Engineer: The target is the ascorbate-specific PTS system EIIA component from Bacillales: MGLIEFTTKNVELQVDAKDWEEAVRKSVSILEKNNHVNTEYVEHIIQNIDEYGPYILIHPGLAIPHSRPENGVNRIGFSLLTLSTPVYFSGSDNSVEVLISFSAVDNRNHLEIIKMIVDIVEHGLIEKLPDVHSIHELNELMEEVTFSE

The starting binder is: SFREEKEKILEKLIERMKEGGQVYFQDLIIAILIIAILLGGSLSEIVEKFFAIIEEHGADSEKFTLEDFEKILDELLEFFEEKRKERDEEEE

The two are predicted to dock like this:
């Protein structure tokens, strides 16, 4: 899994969600369907948000749902989900339209995924992703991140 | 505000680290990203420097001591300060 790929298996665009919990569950369910994580994984994520607040909001518009490997991770994976209408986490003035959920089995997997996410953020792609409607369009947009390293 | 929210989350993360005596890698990354947000620095530079520091400490460790966290943080803060000085000198 050194190469980042966006396909119909790990991407869902323009998804409806009524609130932040539904958005997180839908984003993580992509990892569940692909057997990257067990169903307990999302419950740990939601529990942490309830306890510590929305720690997964690392950039306006973006949430990165994740938890520890021992909480139901089978292998490295990530999902990209965009919302048709933004959601808000309790206690935050910032809306979320993009969710990148991921699972990592070790520190190197974790760092690789974080590096990808940071590249996406710094290229200004989070602001563009909510307007993407197809996998083809998405992959064209993401070529900038891949070529930068 | 976004900053006040991140400050509160960071305080809770640090409290958990002190109670457990060990720092999980996932928590360390989130703490470092929050600190970068609060300092106004480049996330990419922070992550790259963090990778270098972790490679030096043994990248396969899942758990770090609080002392390890403090050392990592000190190295990152020194890095930020050097980058800030370089920018200030170039702007003159």

How does it sit?

Analyst: Its first helix lies along the target's Y52 to P60 stretch and reaches S92. The second meets target H66, R68 and H110, and joins the third against the target helix bearing L111, I114 and V118. All structures and outcomes here are model predictions, and real binding may differ.

Engineer: What about Q26→Y/I29→T? In the binder's second helix, Q26 touches target R68 and H110, and I29 touches H110 and I114.

Analyst: Predicted affinity holds about level. Y26 adds target S67, P69 and a hydrogen bond to the A104 backbone, while T29 keeps the same neighbours. The start remains the parent sequence.

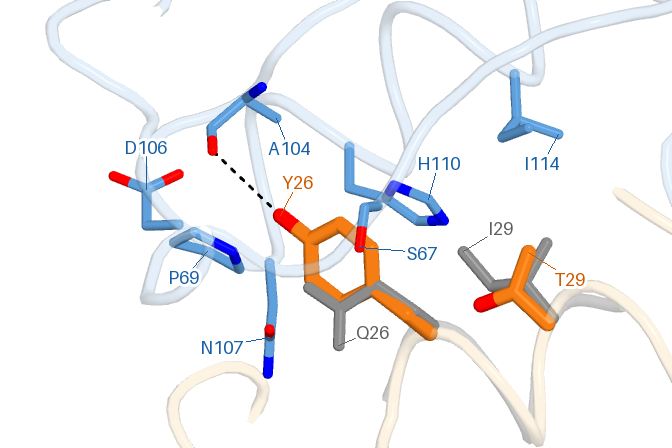
Q26→Y/I29→T near target S67, P69, H110 and I114, with old side chains gray, new ones orange and target residues blue. Dashes in these pictures mark polar contacts in a single prediction; a bond that most other predictions lack is treated as absent in the text.

Engineer: And I9→R/D27→L? Binder I9 rests on target P54 and Y55, and D27 forms a salt bridge with R68.

Analyst: Predicted affinity falls sharply, and the binder cannot be placed reliably. Putting charge on a nonpolar patch or removing the salt bridge could be responsible.

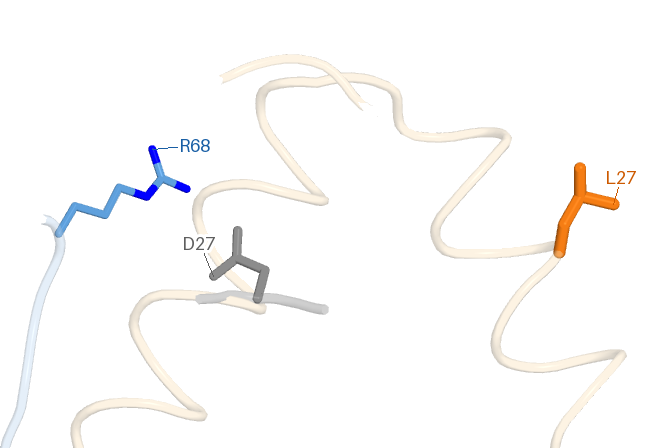
D27→L overlaid on the parent's pose, with target R68.

Engineer: Next is E48→D/S61→D. Binder E48 has no stable contact, and the backbone of loop residue S61 bonds to target N107.

Analyst: Expected binding is much the same. D48 pairs with target K115, but binder S44 loses a hydrogen bond to E122. D61 keeps the backbone bond, which needs no particular side chain.

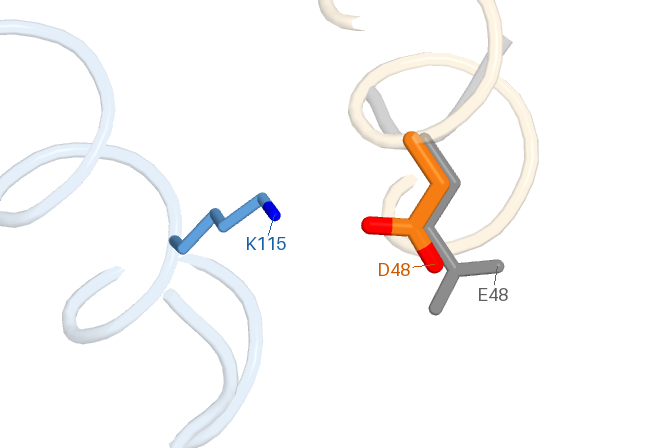
E48→D beside target K115.

Engineer: What does G20→K/I34→H do? Neither binder residue consistently touches the target.

Analyst: It is expected to be a stronger binder, and becomes the parent sequence. H34, in the second helix, meets target Y55, while K20 makes no lasting contact. Ring contact may help, as may replacing a flexible glycine in the first helix, but their shares are unknown.

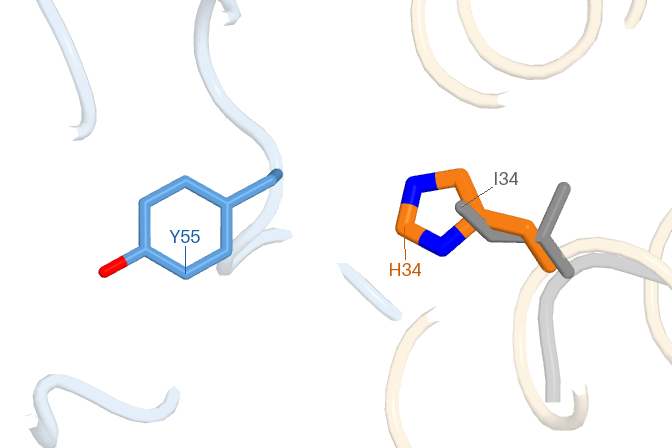
I34→H beside target Y55.

Engineer: Take E5→R/R16→L, in the first helix. E5 hydrogen-bonds to target S92, and R16 now pairs with E51 and lies against Y52.

Analyst: This design is predicted to bind far worse, with no dependable placement. Leucine cannot form the salt bridge, and arginine may suit the S92 loop poorly. Either might unseat the helix.

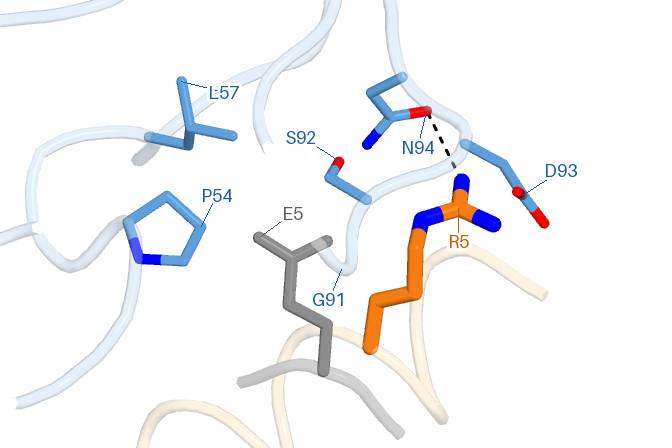
E5→R near target P54, L57, S92, D93 and N94.

Engineer: How about Q26→R/F51→I? Binder Q26 touches target R68 and H110 and bonds to the S67 and R68 backbone. F51, in the third helix, covers L111 and K115.

Analyst: Predicted affinity hardly moves. I51 keeps both partners. R26 reaches target H66 but brings like charge near R68, while binder D60 gains a salt bridge to R108, so gains and costs may cancel.

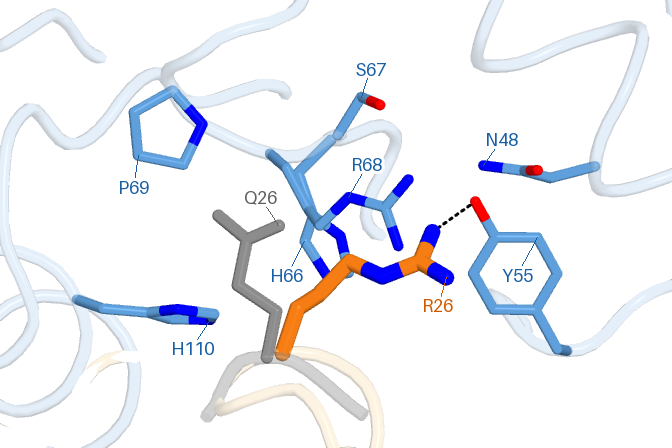
Q26→R among target H66, S67, R68 and H110.

Engineer: And R16→F/S42→N? Binder R16 has its E51 and Y52 contacts, and loop residue S42 grazes target E122.

Analyst: Expect a much weaker binder. F16 touches target Y52 and R68 but cannot pair with E51, and N42 still only grazes E122. Contacts rearrange elsewhere, with binder K6 losing its bond to P54. Both designs lacking R16 fare badly, suggesting its charge matters, though neither isolates it.

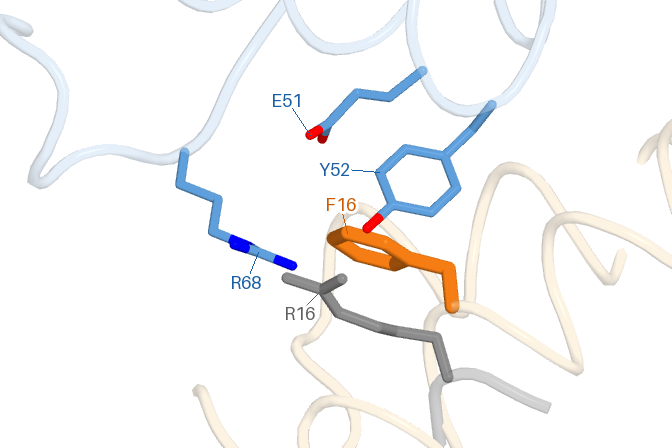
R16→F with target E51, Y52 and R68.

Engineer: What of K12→F alone? That first-helix lysine lies against target Y52.

Analyst: Predicted affinity drops steeply. F12 still touches Y52, but binder F2 loses target L57 and K6 loses its P54 bond, despite new backbone bonds from E5 and H34. A rigid ring may shift the helix where flexible lysine fits.

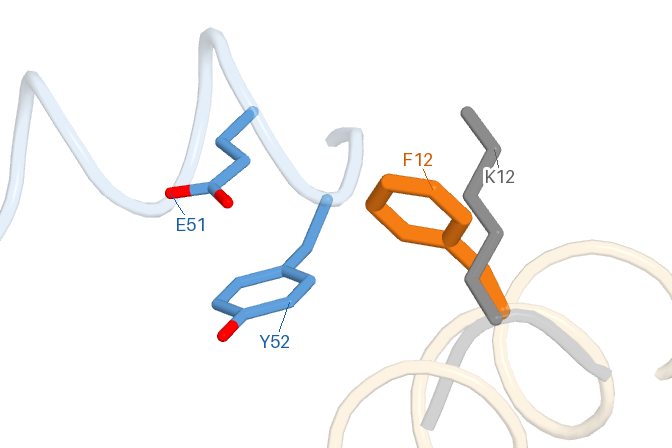
K12→F beside target E51 and Y52.

Engineer: What about I29→T by itself, at the binder's contact with target H110 and I114?

Analyst: Predicted affinity rises, and this becomes the parent sequence. T29 keeps both neighbours. A smaller, partly polar side chain may suit the histidine, but the contacts don't explain why the gain appears here and not earlier, with Y26 on a different parent.

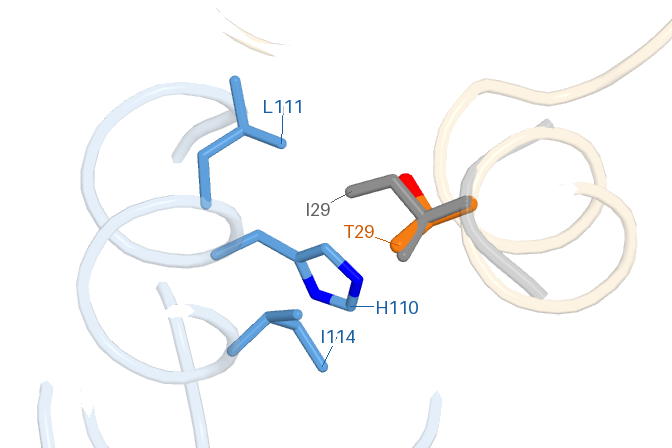
I29→T with target H110, L111 and I114.

Engineer: Consider S1→A/Y24→W. The binder's S1 brushes target N94, and loop residue Y24 leans on R68.

Analyst: It is predicted to bind worse. W24 adds target E70, but A1 makes no stable contact and binder E5 loses a hydrogen bond to N94. The cost may lie at the binder's tip, although the larger ring could contribute.

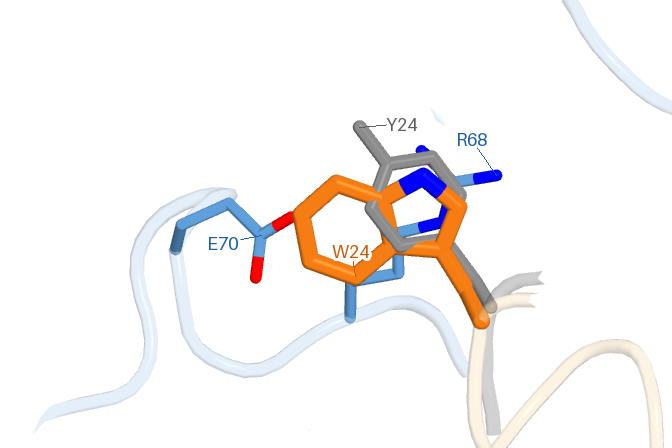
Y24→W beside target R68 and E70.

Engineer: And S1→M, replacing only that light contact with target N94?

Analyst: Expected binding weakens. M1 touches target D93, while binder F2 loses L57, I58 and P60. The longer side chain seems to draw the tip away from a more useful nonpolar patch.

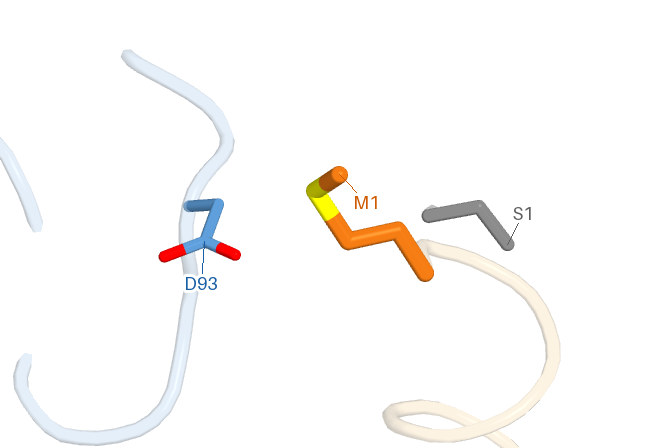
S1→M beside target D93.

Engineer: Next, L33→Q/H34→Q in the second helix. L33 contacts target I114, and H34 contacts Y55.

Analyst: Predicted affinity falls a long way, and no trustworthy arrangement emerges. Polar glutamines probably replace the leucine and the ring poorly against these surfaces, though their effects cannot be separated.

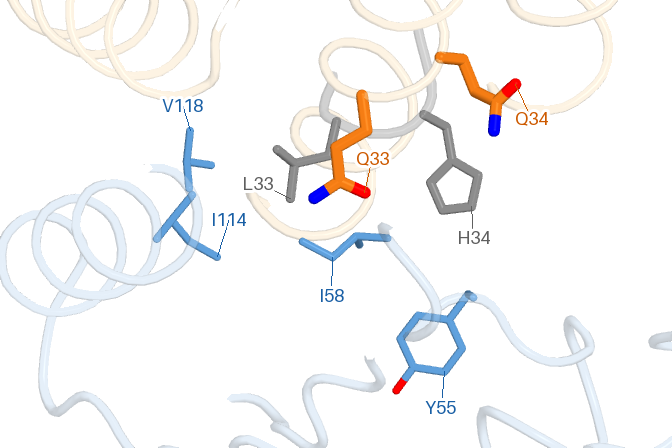
L33→Q/H34→Q overlaid on the parent's pose, with target Y55, I58, I114 and V118.

Engineer: How does Q26→Y do alone, where the binder meets target R68 and H110?

Analyst: The prediction is essentially unchanged. Y26 keeps both and adds target S67. With the arginine design, this suggests a tolerant position where extra contact buys little.

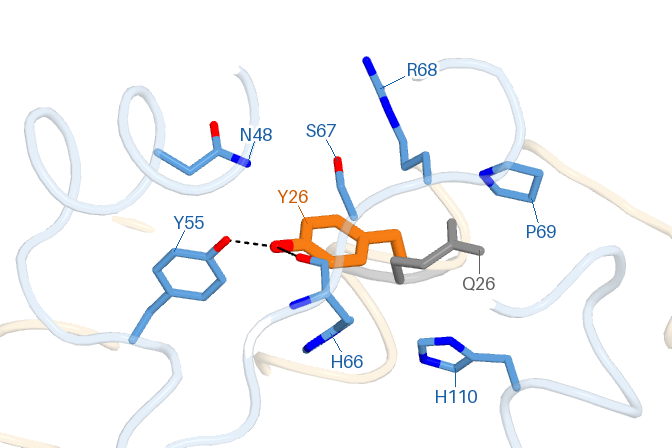
Q26→Y among target S67, R68 and H110.

Engineer: What about K12→Y/D27→R? Binder K12 touches target Y52, and D27 now has no regular partner.

Analyst: This is expected to be a weaker binder. Both new residues touch Y52, and binder K20 pairs with target E51, yet F2 loses L57. That loss also accompanies F12, again suggesting that a ring here disturbs the helix, though R27 may contribute.

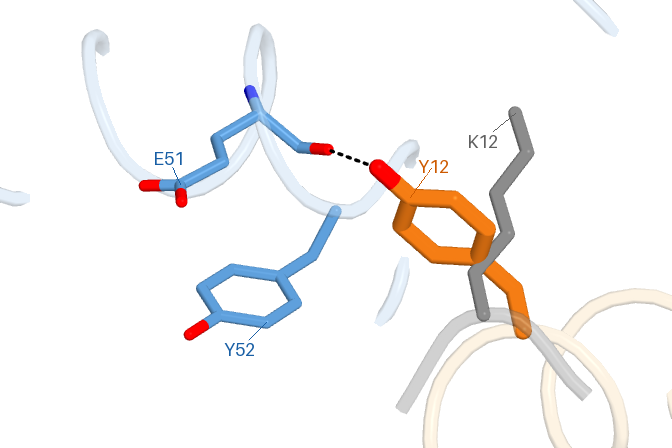
K12→Y beside target E51 and Y52.

Engineer: And S44→T? This third-helix serine bonds through its backbone to target E122.

Analyst: Predicted binding stays about the same. T44 only skims target V118, D119 and E122, so that particular bond may be dispensable.

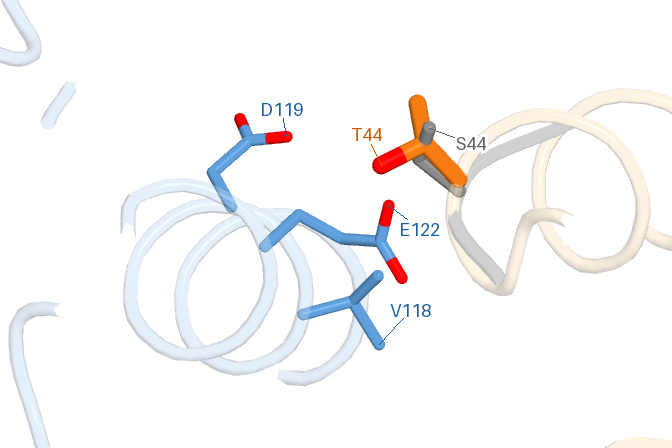
S44→T near target V118, D119 and E122.

Engineer: Take E62→T/K63→V, in a binder loop. E62 lightly touches target N107, and K63 has no consistent contact.

Analyst: The design is predicted to bind better and becomes the parent sequence. Neither new residue holds a target contact, so the interface offers no direct explanation. They might steady the neighbouring backbone that bonds to N107.

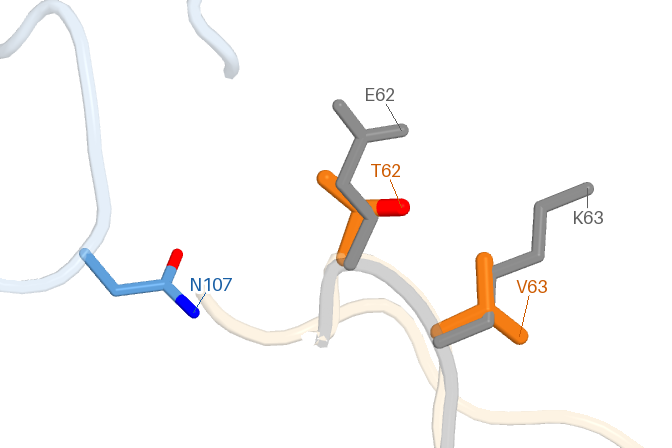
E62→T/K63→V near target N107.

Engineer: What does L33→Y/V47→W do? Binder L33 rests on target I114, and V47, in the third helix, brushes I114 and V118.

Analyst: Predicted affinity is far lower, and the binder sits differently. Y33 meets target G53, P54 and Y55, while W47 meets I58 and I114. The larger rings probably cannot fit the original arrangement.

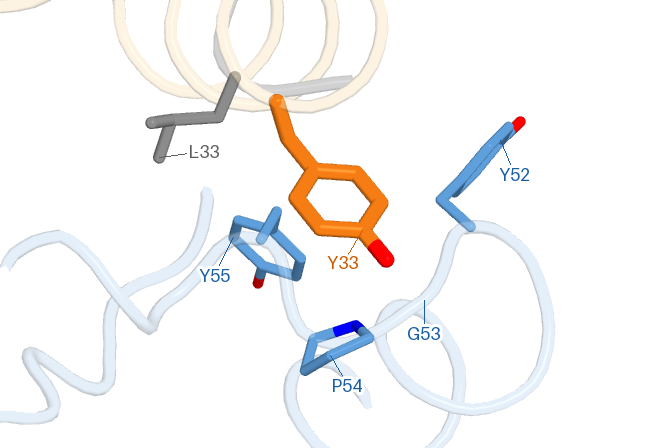
L33→Y with target Y52, G53, P54 and Y55, the old binder overlaid on the new pose.

Engineer: And F51→L/E55→Q? In the binder's third helix, F51 covers target L111 and K115, and E55 just reaches R108.

Analyst: Predicted affinity falls. L51 keeps only L111, and Q55 has no stable partner. The earlier I51 design keeps K115 and holds level, so lost coverage or lost charge is a likelier cause than the missing ring.

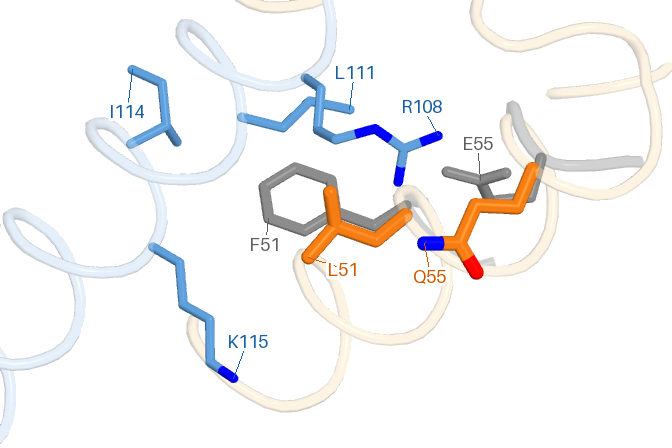
F51→L/E55→Q with target R108, L111, I114 and K115.

Engineer: Which design is best overall?

Analyst: The one carrying G20→K/I29→T/I34→H/E62→T/K63→V. It is predicted to bind far better than the start, with a confidently modelled interface: SFREEKEKILEKLIERMKEKGQVYFQDLTIAILHIAILLGGSLSEIVEKFFAIIEEHGADSTVFTLEDFEKILDELLEFFEEKRKERDEEEE

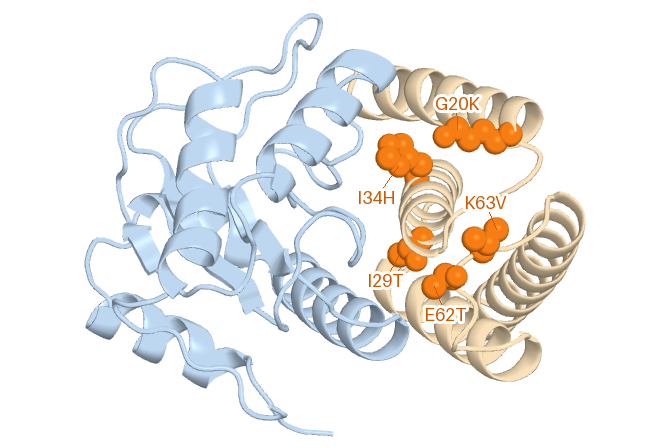
The final complex, with the target pale blue, the binder pale orange and side chains that differ from the start as orange spheres.

Engineer: What does this target want from a binder?

Analyst: The predictions favor a well-seated first helix, with nonpolar F2 and I9 on the target's P54 to P60 loop, E5 and K6 supplying hydrogen bonds, flexible K12 against Y52, and positive R16 beside E51. Over target L111, I114 and V118, they favor nonpolar binder residues such as F25, L33, L43, F50 and F51. Small, polar T29 suits the spot by H110. The binder's H34 ring against Y55, K20, and T62 and V63 near the backbone bonds to N107 are favored too, though only as parts of paired changes.

The predictions argue against a ring at binder position 12, replacing S1, and paired changes that remove R16, put charge at position 9, or make position 33 polar or bulky. Position 26 is tolerant, and added contacts count for little when existing ones slip.